# Designing a minibinder against a Streptomyces TetR/AcrR regulator

The target is a TetR/AcrR family transcriptional regulator from Streptomyces.

Target sequence: MATIAERGLEGLTMAGLGREVGMSSGHLLYYFRTKDELLLRTLEWSEGRLGAERSALLSQQHLPVAERLRAYVELYVPDGPRDPHWTLWLEVWNRSQNADDDARARQAAIEGAWHRDLVALLAEGISHGELRRVDPDRYATRLRALLDGFSVHVAVGIPGTGREQVLTHVRDHIEESLLATGGAAAEA

Starting binder sequence: MEEATEDEPDTELELFFEAVLNNPDLFNLFMRFFKDSDDDDDDDDVEYFIAFMLRRIKSRMSA

Modelled complex:
Amino acid sequence: MATIAERGLEGLTMAGLGREVGMSSGHLLYYFRTKDELLLRTLEWSEGRLGAERSALLSQQHLPVAERLRAYVELYVPDGPRDPHWTLWLEVWNRSQNADDDARARQAAIEGAWHRDLVALLAEGISHGELRRVDPDRYATRLRALLDGFSVHVAVGIPGTGREQVLTHVRDHIEESLLATGGAAAEA
Amino acid sequence: MEEATEDEPDTELELFFEAVLNNPDLFNLFMRFFKDSDDDDDDDDVEYFIAFMLRRIKSRMSA
Repeated sequence: MATIAERGLEGLTMAGLGREVGMSSGHLLYYFRTKDELLLRTLEWSEGRLGAERSALLSQQHLPVAERLRAYVELYVPDGPRDPHWTLWLEVWNRSQNADDDARARQAAIEGAWHRDLVALLAEGISHGELRRVDPDRYATRLRALLDGFSVHVAVGIPGTGREQVLTHVRDHIEESLLATGGAAAEA
Repeated sequence: MEEATEDEPDTELELFFEAVLNNPDLFNLFMRFFKDSDDDDDDDDVEYFIAFMLRRIKSRMSA
């Protein structure tokens, strides 16, 4: 049962290690004084990379908004169980009920970036006549709630909810609510 | 030592995050650190954990 890795982890709990700070670790320790700070900075690093990738995908102005929206969704949804990015978010959310105001503000800033990019894309699509007229902020709020729920299912490995099945669910929803003529959009 | 050398902070920080997020075994060890929901303000625990992770990362990078 116990492994060498587990014995190394025991050394981190209190009694086993005692003294070891690596010589090159001093600058890292300037950034990471608490568990919560270590976790949040790791998430912020991961989100910084995703944010750059999101900006690149969404700036492809030669592509229809519907295609850029599809790319946004595909970037949002995890690859599968144990996806590191979503595993980090699950732990951040688990700790959120006890989070201080700084942690909550930093979480909100990351979520806000996803939200604002989605709102901007929706507004562009509506203004170009590519999407049905909806309130972009309300639609983005609801779509992100749907994406979060499905992404949790993928990340924790709920049977029958793999990445491709979730992507199909979200794409069908977008088709029905933003693209399809039967979606109750008023025609001029 | 108020002025670090030109090369130090960004390379180690980048290496740490890249190693943790891209190696399943390292990521599993990283996430186990957070399973204990007791005292999160213990600077000594974080320092020991960072040192442990750096040793594991350097070991995997060595020939």

All structures and binding outcomes described here are computational predictions, and none has been measured.

## Contacts along the binder's three helices

Trial 1 makes the mutations F17I, F27W and I50L in the starting design, our first reference. Binder F17, in helix 1, lies against target F32, R41, T42 and W45. In helix 2, F27 meets target P84, T87 and L88, and in helix 3, I50 meets target L28 and L38. The variant ranks far lower and is dropped. It cannot be placed reliably on the target, so reshaping these hydrophobic side chains together may spoil the fit, though no single mutation can be blamed.

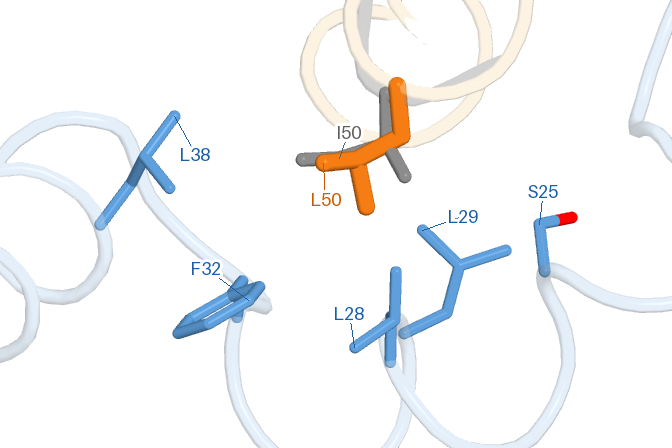
I50L near target L28, F32 and L38, with the variant laid onto the earlier pose, the old side chain gray, the new one orange and target residues blue. Dashes in these pictures mark polar contacts in a single prediction; some don't hold up in repeat predictions, and the text doesn't count them.

Trial 2 tests L54K, at a helix 3 leucine that touches target S25 and L28. It underperforms in silico, and the reference stays. The lysine still reaches L28 but loses S25, and the binder shifts. A charged tip is probably a poor match for this largely nonpolar spot.

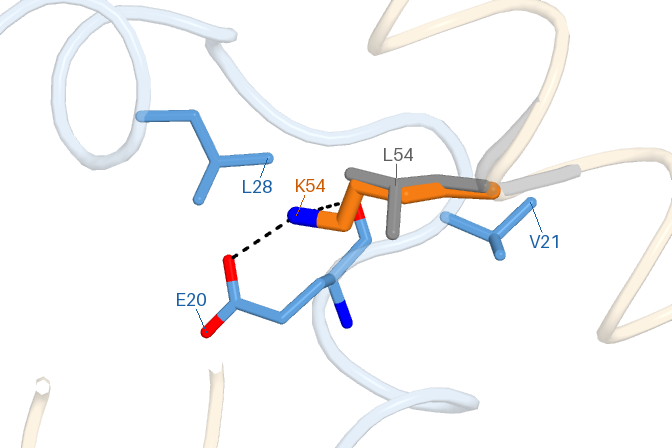
L54K near target E20, V21 and L28, with the old binder laid onto the new pose.

Trial 3 combines M31F, F49V and R56L. Binder M31 rests on target T87 and E91, F49 rests on target L38, and R56 has no regular partner. The combination ranks worse and is set aside. In a shifted pose, F31 keeps the methionine's partners, V49 only grazes target M14, and L56 finds target A5. Binder F49 and F33 both lose their contact with target L38, which may outweigh the gains.

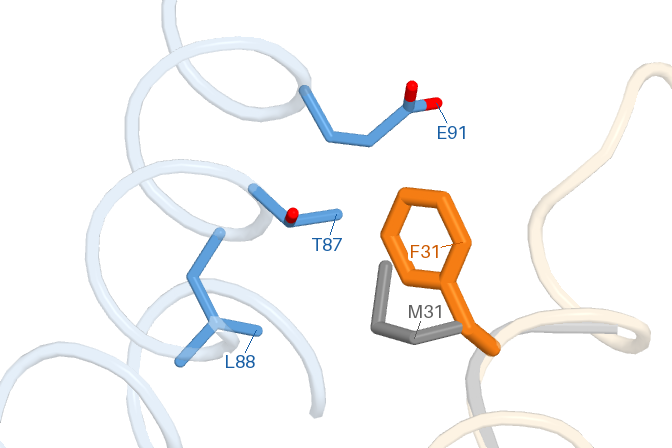
M31F beside target T87, L88 and E91.

Trial 4 makes E18A, shortening a helix 1 glutamate that leans on target W45. The ranking is essentially unchanged, and the reference keeps E18. Alanine still touches W45, suggesting that the carboxylate adds little in this pose.

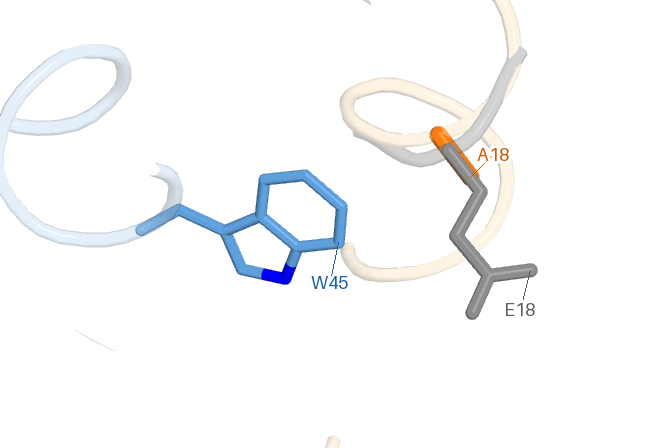
E18A beside target W45.

Trial 5 brings together F30L, K35R and E47L. Binder F30 contacts target L38 and T42, binder K35 has no consistent partner, and E47 lies against target L29. This design comes out ahead in the prediction and becomes the reference, with all three mutations carried forward. L30 only brushes the phenylalanine's partners, R35 forms a salt bridge with target E91, and L47 settles against target M14 and L28. The pose moves, letting binder Y48 and K58 hydrogen-bond to the backbone of target L12 and V21, respectively. The new charge pair and the leucine on a greasy surface are both plausible contributors, but neither is tested alone.

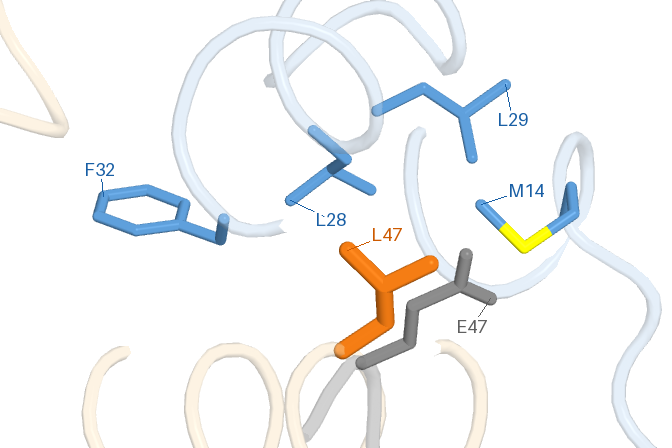
E47L among target M14, L28, L29 and F32, with the old binder laid onto the new pose.

## Helix 1 and the patch around target W45

Trial 6 changes only binder F17, still lying against target F32, R41, T42 and W45, with the mutation F17M. The variant is expected to be a much weaker binder and is discarded. Methionine reaches the same residues, but the pose shifts and binder F16 loses target L38. A flexible chain probably cannot fill the site as a flat, rigid ring does, even when it has the same neighbors.

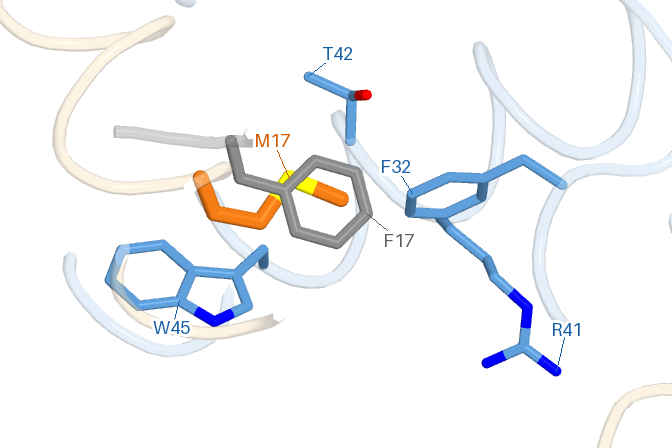
F17M among target F32, R41, T42 and W45.

Trial 7 puts a polar amide into that same patch with F17Q. It falls far behind the reference, so phenylalanine stays. Of the ring's partners, glutamine keeps only target W45, and the binder repositions. The amide likely offers too little nonpolar surface and is costly to shield from water.

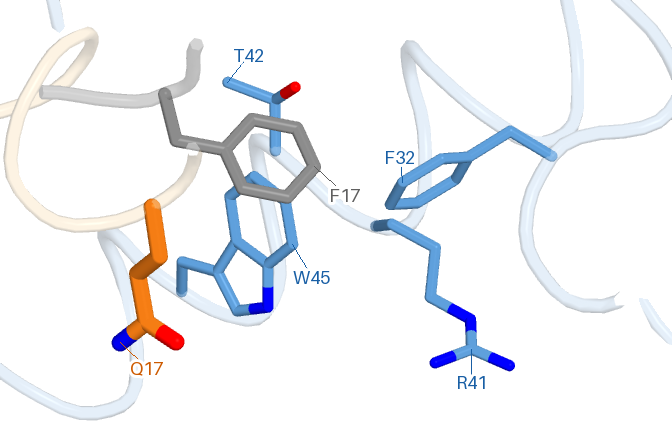
F17Q with target F32, R41, T42 and W45.

Trial 8 combines F17G, E18R and F33Y. Beside the F17 site, binder E18 touches target W45 and now forms a salt bridge with target R49. Binder F33 rests on target K35 and L38, with a backbone hydrogen bond to K35. The variant ranks far worse and is not kept. No dependable binding arrangement emerges. Glycine removes the ring and tends to loosen a helix, while arginine could repel R49, but their effects cannot be separated from that of F33Y.

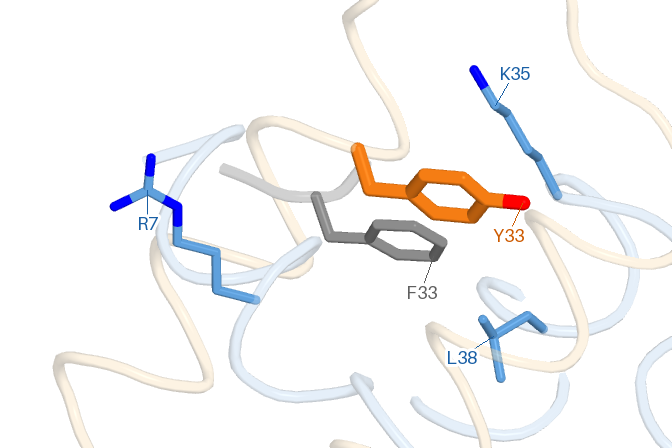
F33Y near target R7, K35 and L38.

## Around target E20, E91 and R95

Trial 9 introduces D10N, R35E and R55I. Binder D10 hydrogen-bonds to target H27, and R35 pairs with target E91. Binder R55 touches target L9, forms a salt bridge with E20 and hydrogen-bonds to the backbone of R7. The prediction ranks this variant lower, leaving the reference in place. N10 and E35 have no lasting partners, and I55 makes only slight contact with target V21. The combined loss of polar links is the likely cause, with both arginines gone from their acidic partners.

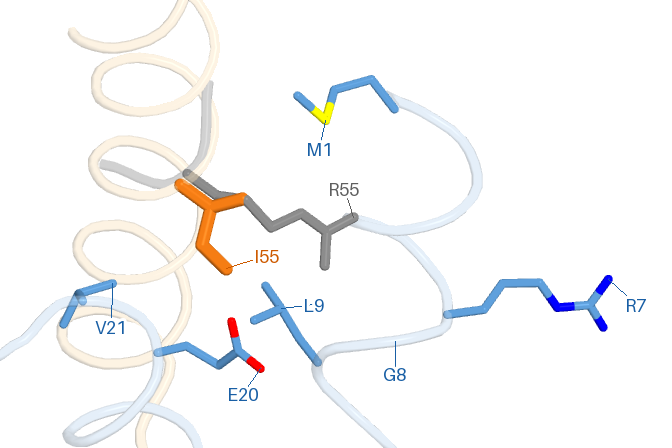
R55I near target R7, L9, E20 and V21.

Trial 10 makes F34L in helix 2, where the phenylalanine contacts target L38 and L39 and its backbone hydrogen-bonds to target R95. The variant outperforms the reference in silico and replaces it. Leucine preserves these interactions and also touches target K35. Because this mutation comes alone, the gain belongs to it, perhaps because a smaller, branched side chain nests more easily among the target's leucines.

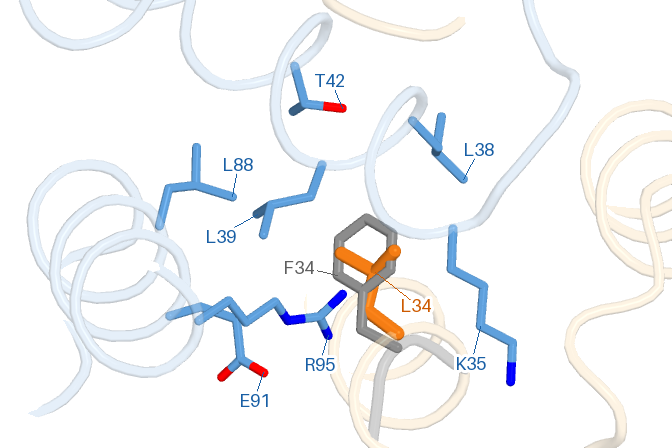
F34L near target K35, L38, L39 and R95.

## The hydrophobic contacts and their margins

Trial 11 combines E2P, F17M and D42E. Binder E2 and D42 sit in loops without regular target contacts, while F17 occupies its usual site by target W45. The design ranks lower and is dropped. P2 and E42 remain unengaged, and M17 keeps the ring's neighbors, but the pose shifts and binder E12 and L13 lose target M23. Given trial 6, methionine is the main suspect, although the contacts do not explain why the setback is smaller here.

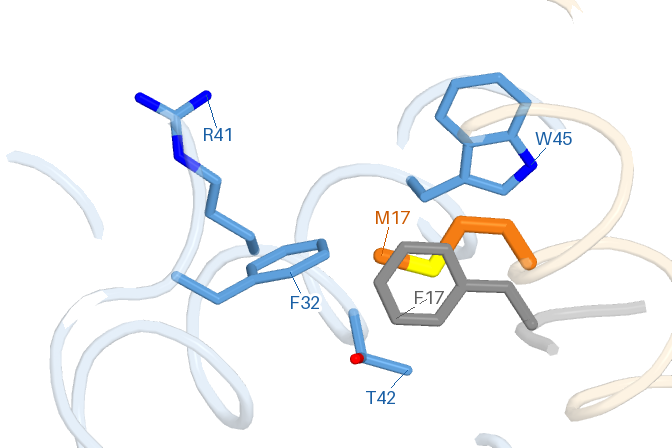
F17M surrounded by target F32, R41, T42 and W45.

Trial 12 tests E14R, F27D and Y48F. Binder E14 touches target W45, and F27 covers target P84, T87 and L88. Binder Y48 lies against target I4, L9 and L17 and hydrogen-bonds to the backbone of L12. This set underperforms badly in silico, and the reference stands. Its placement on the target is too uncertain to interpret. Putting aspartate on a mostly nonpolar patch and removing the tyrosine hydroxyl could each hurt, and E14R may contribute too.

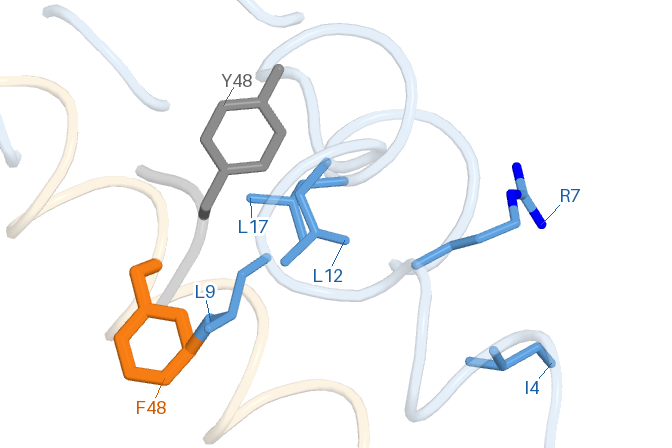
Y48F near target I4, L9, L12 and L17.

Trial 13 makes L13D, F16Y and Y48M. Binder L13 contacts target M23, Y31 and F32, F16 contacts target L38, and Y48 sits by target I4, L9, L12 and L17. The variant ranks much lower and is left behind. D13 trades its nonpolar neighbors for a salt bridge with target R41, Y16 touches target F32 and L38, and M48 moves toward target M14, G18 and S25. As the pose shifts, binder V46 loses target F32, T34 and K35. The new salt bridge apparently cannot repay the disrupted packing.

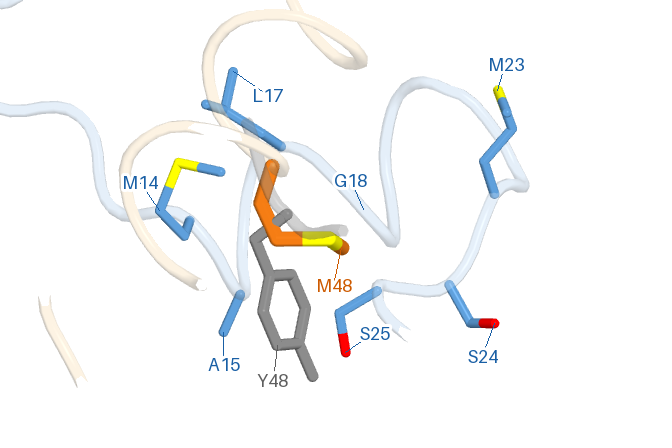
Y48M near target M14, L17, G18 and S25, with the old binder laid onto the new pose.

Trial 14 applies L30Q, M31E and L47K. Binder L30 touches target L38, M31 touches target T87 and E91, and L47 touches target M14 and L28. Far weaker binding is expected, and none of the mutations is kept. The model finds no convincing way to seat this variant. All three swap a hydrophobic side chain for a polar or charged one, and E31 would face the like-charged target E91, so the damage may be shared.

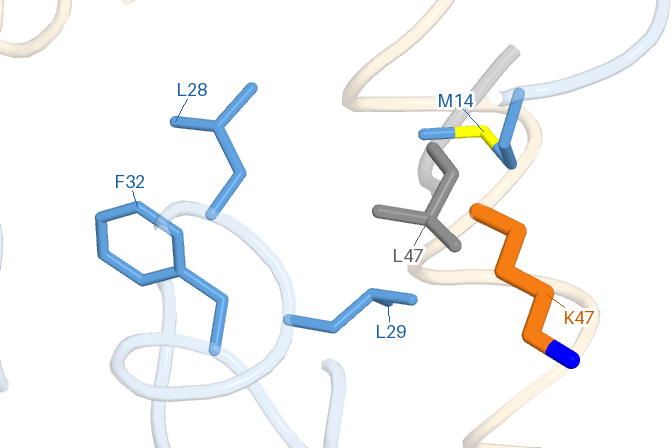
L47K near target M14, L28, L29 and F32.

Trial 15 combines E12A, V46I and K58R. Binder E12 rests by target G22 and M23, V46 contacts target F32, T34, K35 and L38, and K58 hydrogen-bonds to the backbone of target V21. The variant comes out about level, so the reference is retained. A12 keeps M23, I46 loses only L38, and R58 adds a hydrogen bond to the backbone of target E20. These mutations may each be mild, or small gains and losses may cancel.

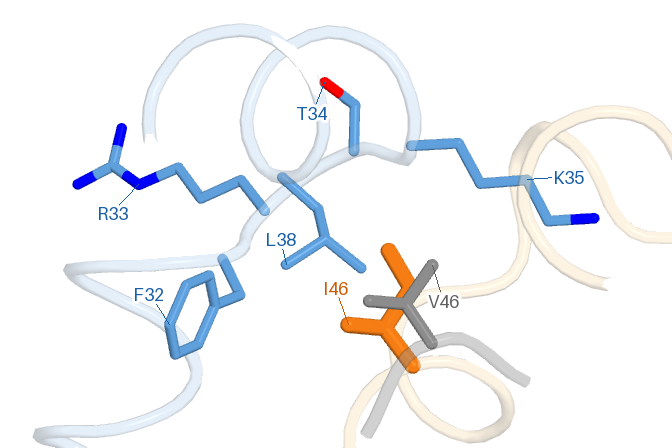
V46I beside target F32, T34, K35 and L38.

Trial 16 tests F17I alone, replacing the ring that meets target F32, R41, T42 and W45. It ranks far worse and is not adopted. Isoleucine reaches only T42 and W45, the pose shifts, and binder E18 loses its salt bridge with target R49. As with methionine, being hydrophobic seems insufficient without the ring's breadth and shape.

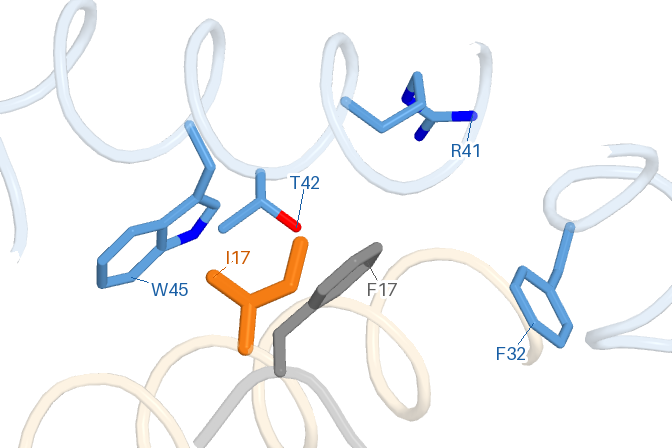
F17I with target F32, R41, T42 and W45.

## The complete interface

The best design is the one from trial 10, carrying F30L, F34L, K35R and E47L. It ranks far higher than the starting design, and its interface is predicted with confidence.

Final binder sequence: MEEATEDEPDTELELFFEAVLNNPDLFNLLMRFLRDSDDDDDDDDVLYFIAFMLRRIKSRMSA

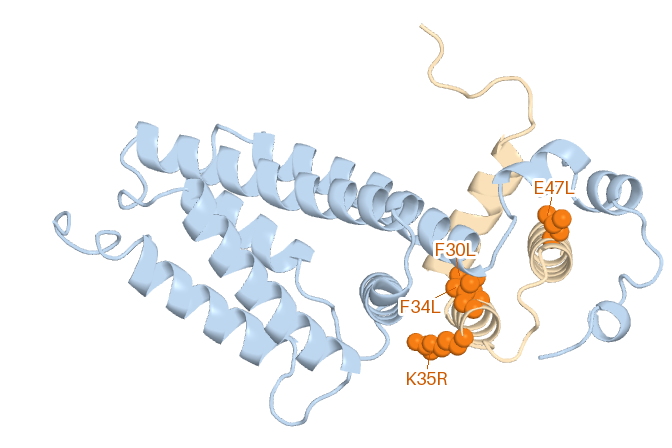
The whole final complex, with the target pale blue, the binder pale orange and side chains that differ from the start as orange spheres.

The predictions most clearly favor phenylalanine at binder position 17, against target F32, R41, T42 and W45. Methionine, glutamine and isoleucine each rank far lower when tested alone. At position 34, beside target L38 and L39, they prefer leucine to phenylalanine, and at position 54 they prefer leucine to lysine.

The remaining preferences rest on combined mutations and are less certain. The predictions favor hydrophobic side chains at binder L13, F27, L30, M31, L47 and F49, and a tyrosine at 48 that can both cover target I4, L9 and L17 and hydrogen-bond to the nearby backbone. They also favor arginines at 35 and 55, facing target E91 and E20, while positions 12, 18, 46 and 58 appear to tolerate some change. They argue against losing the ring at 17, giving up those arginine salt bridges, or placing charged side chains on the target's nonpolar patches.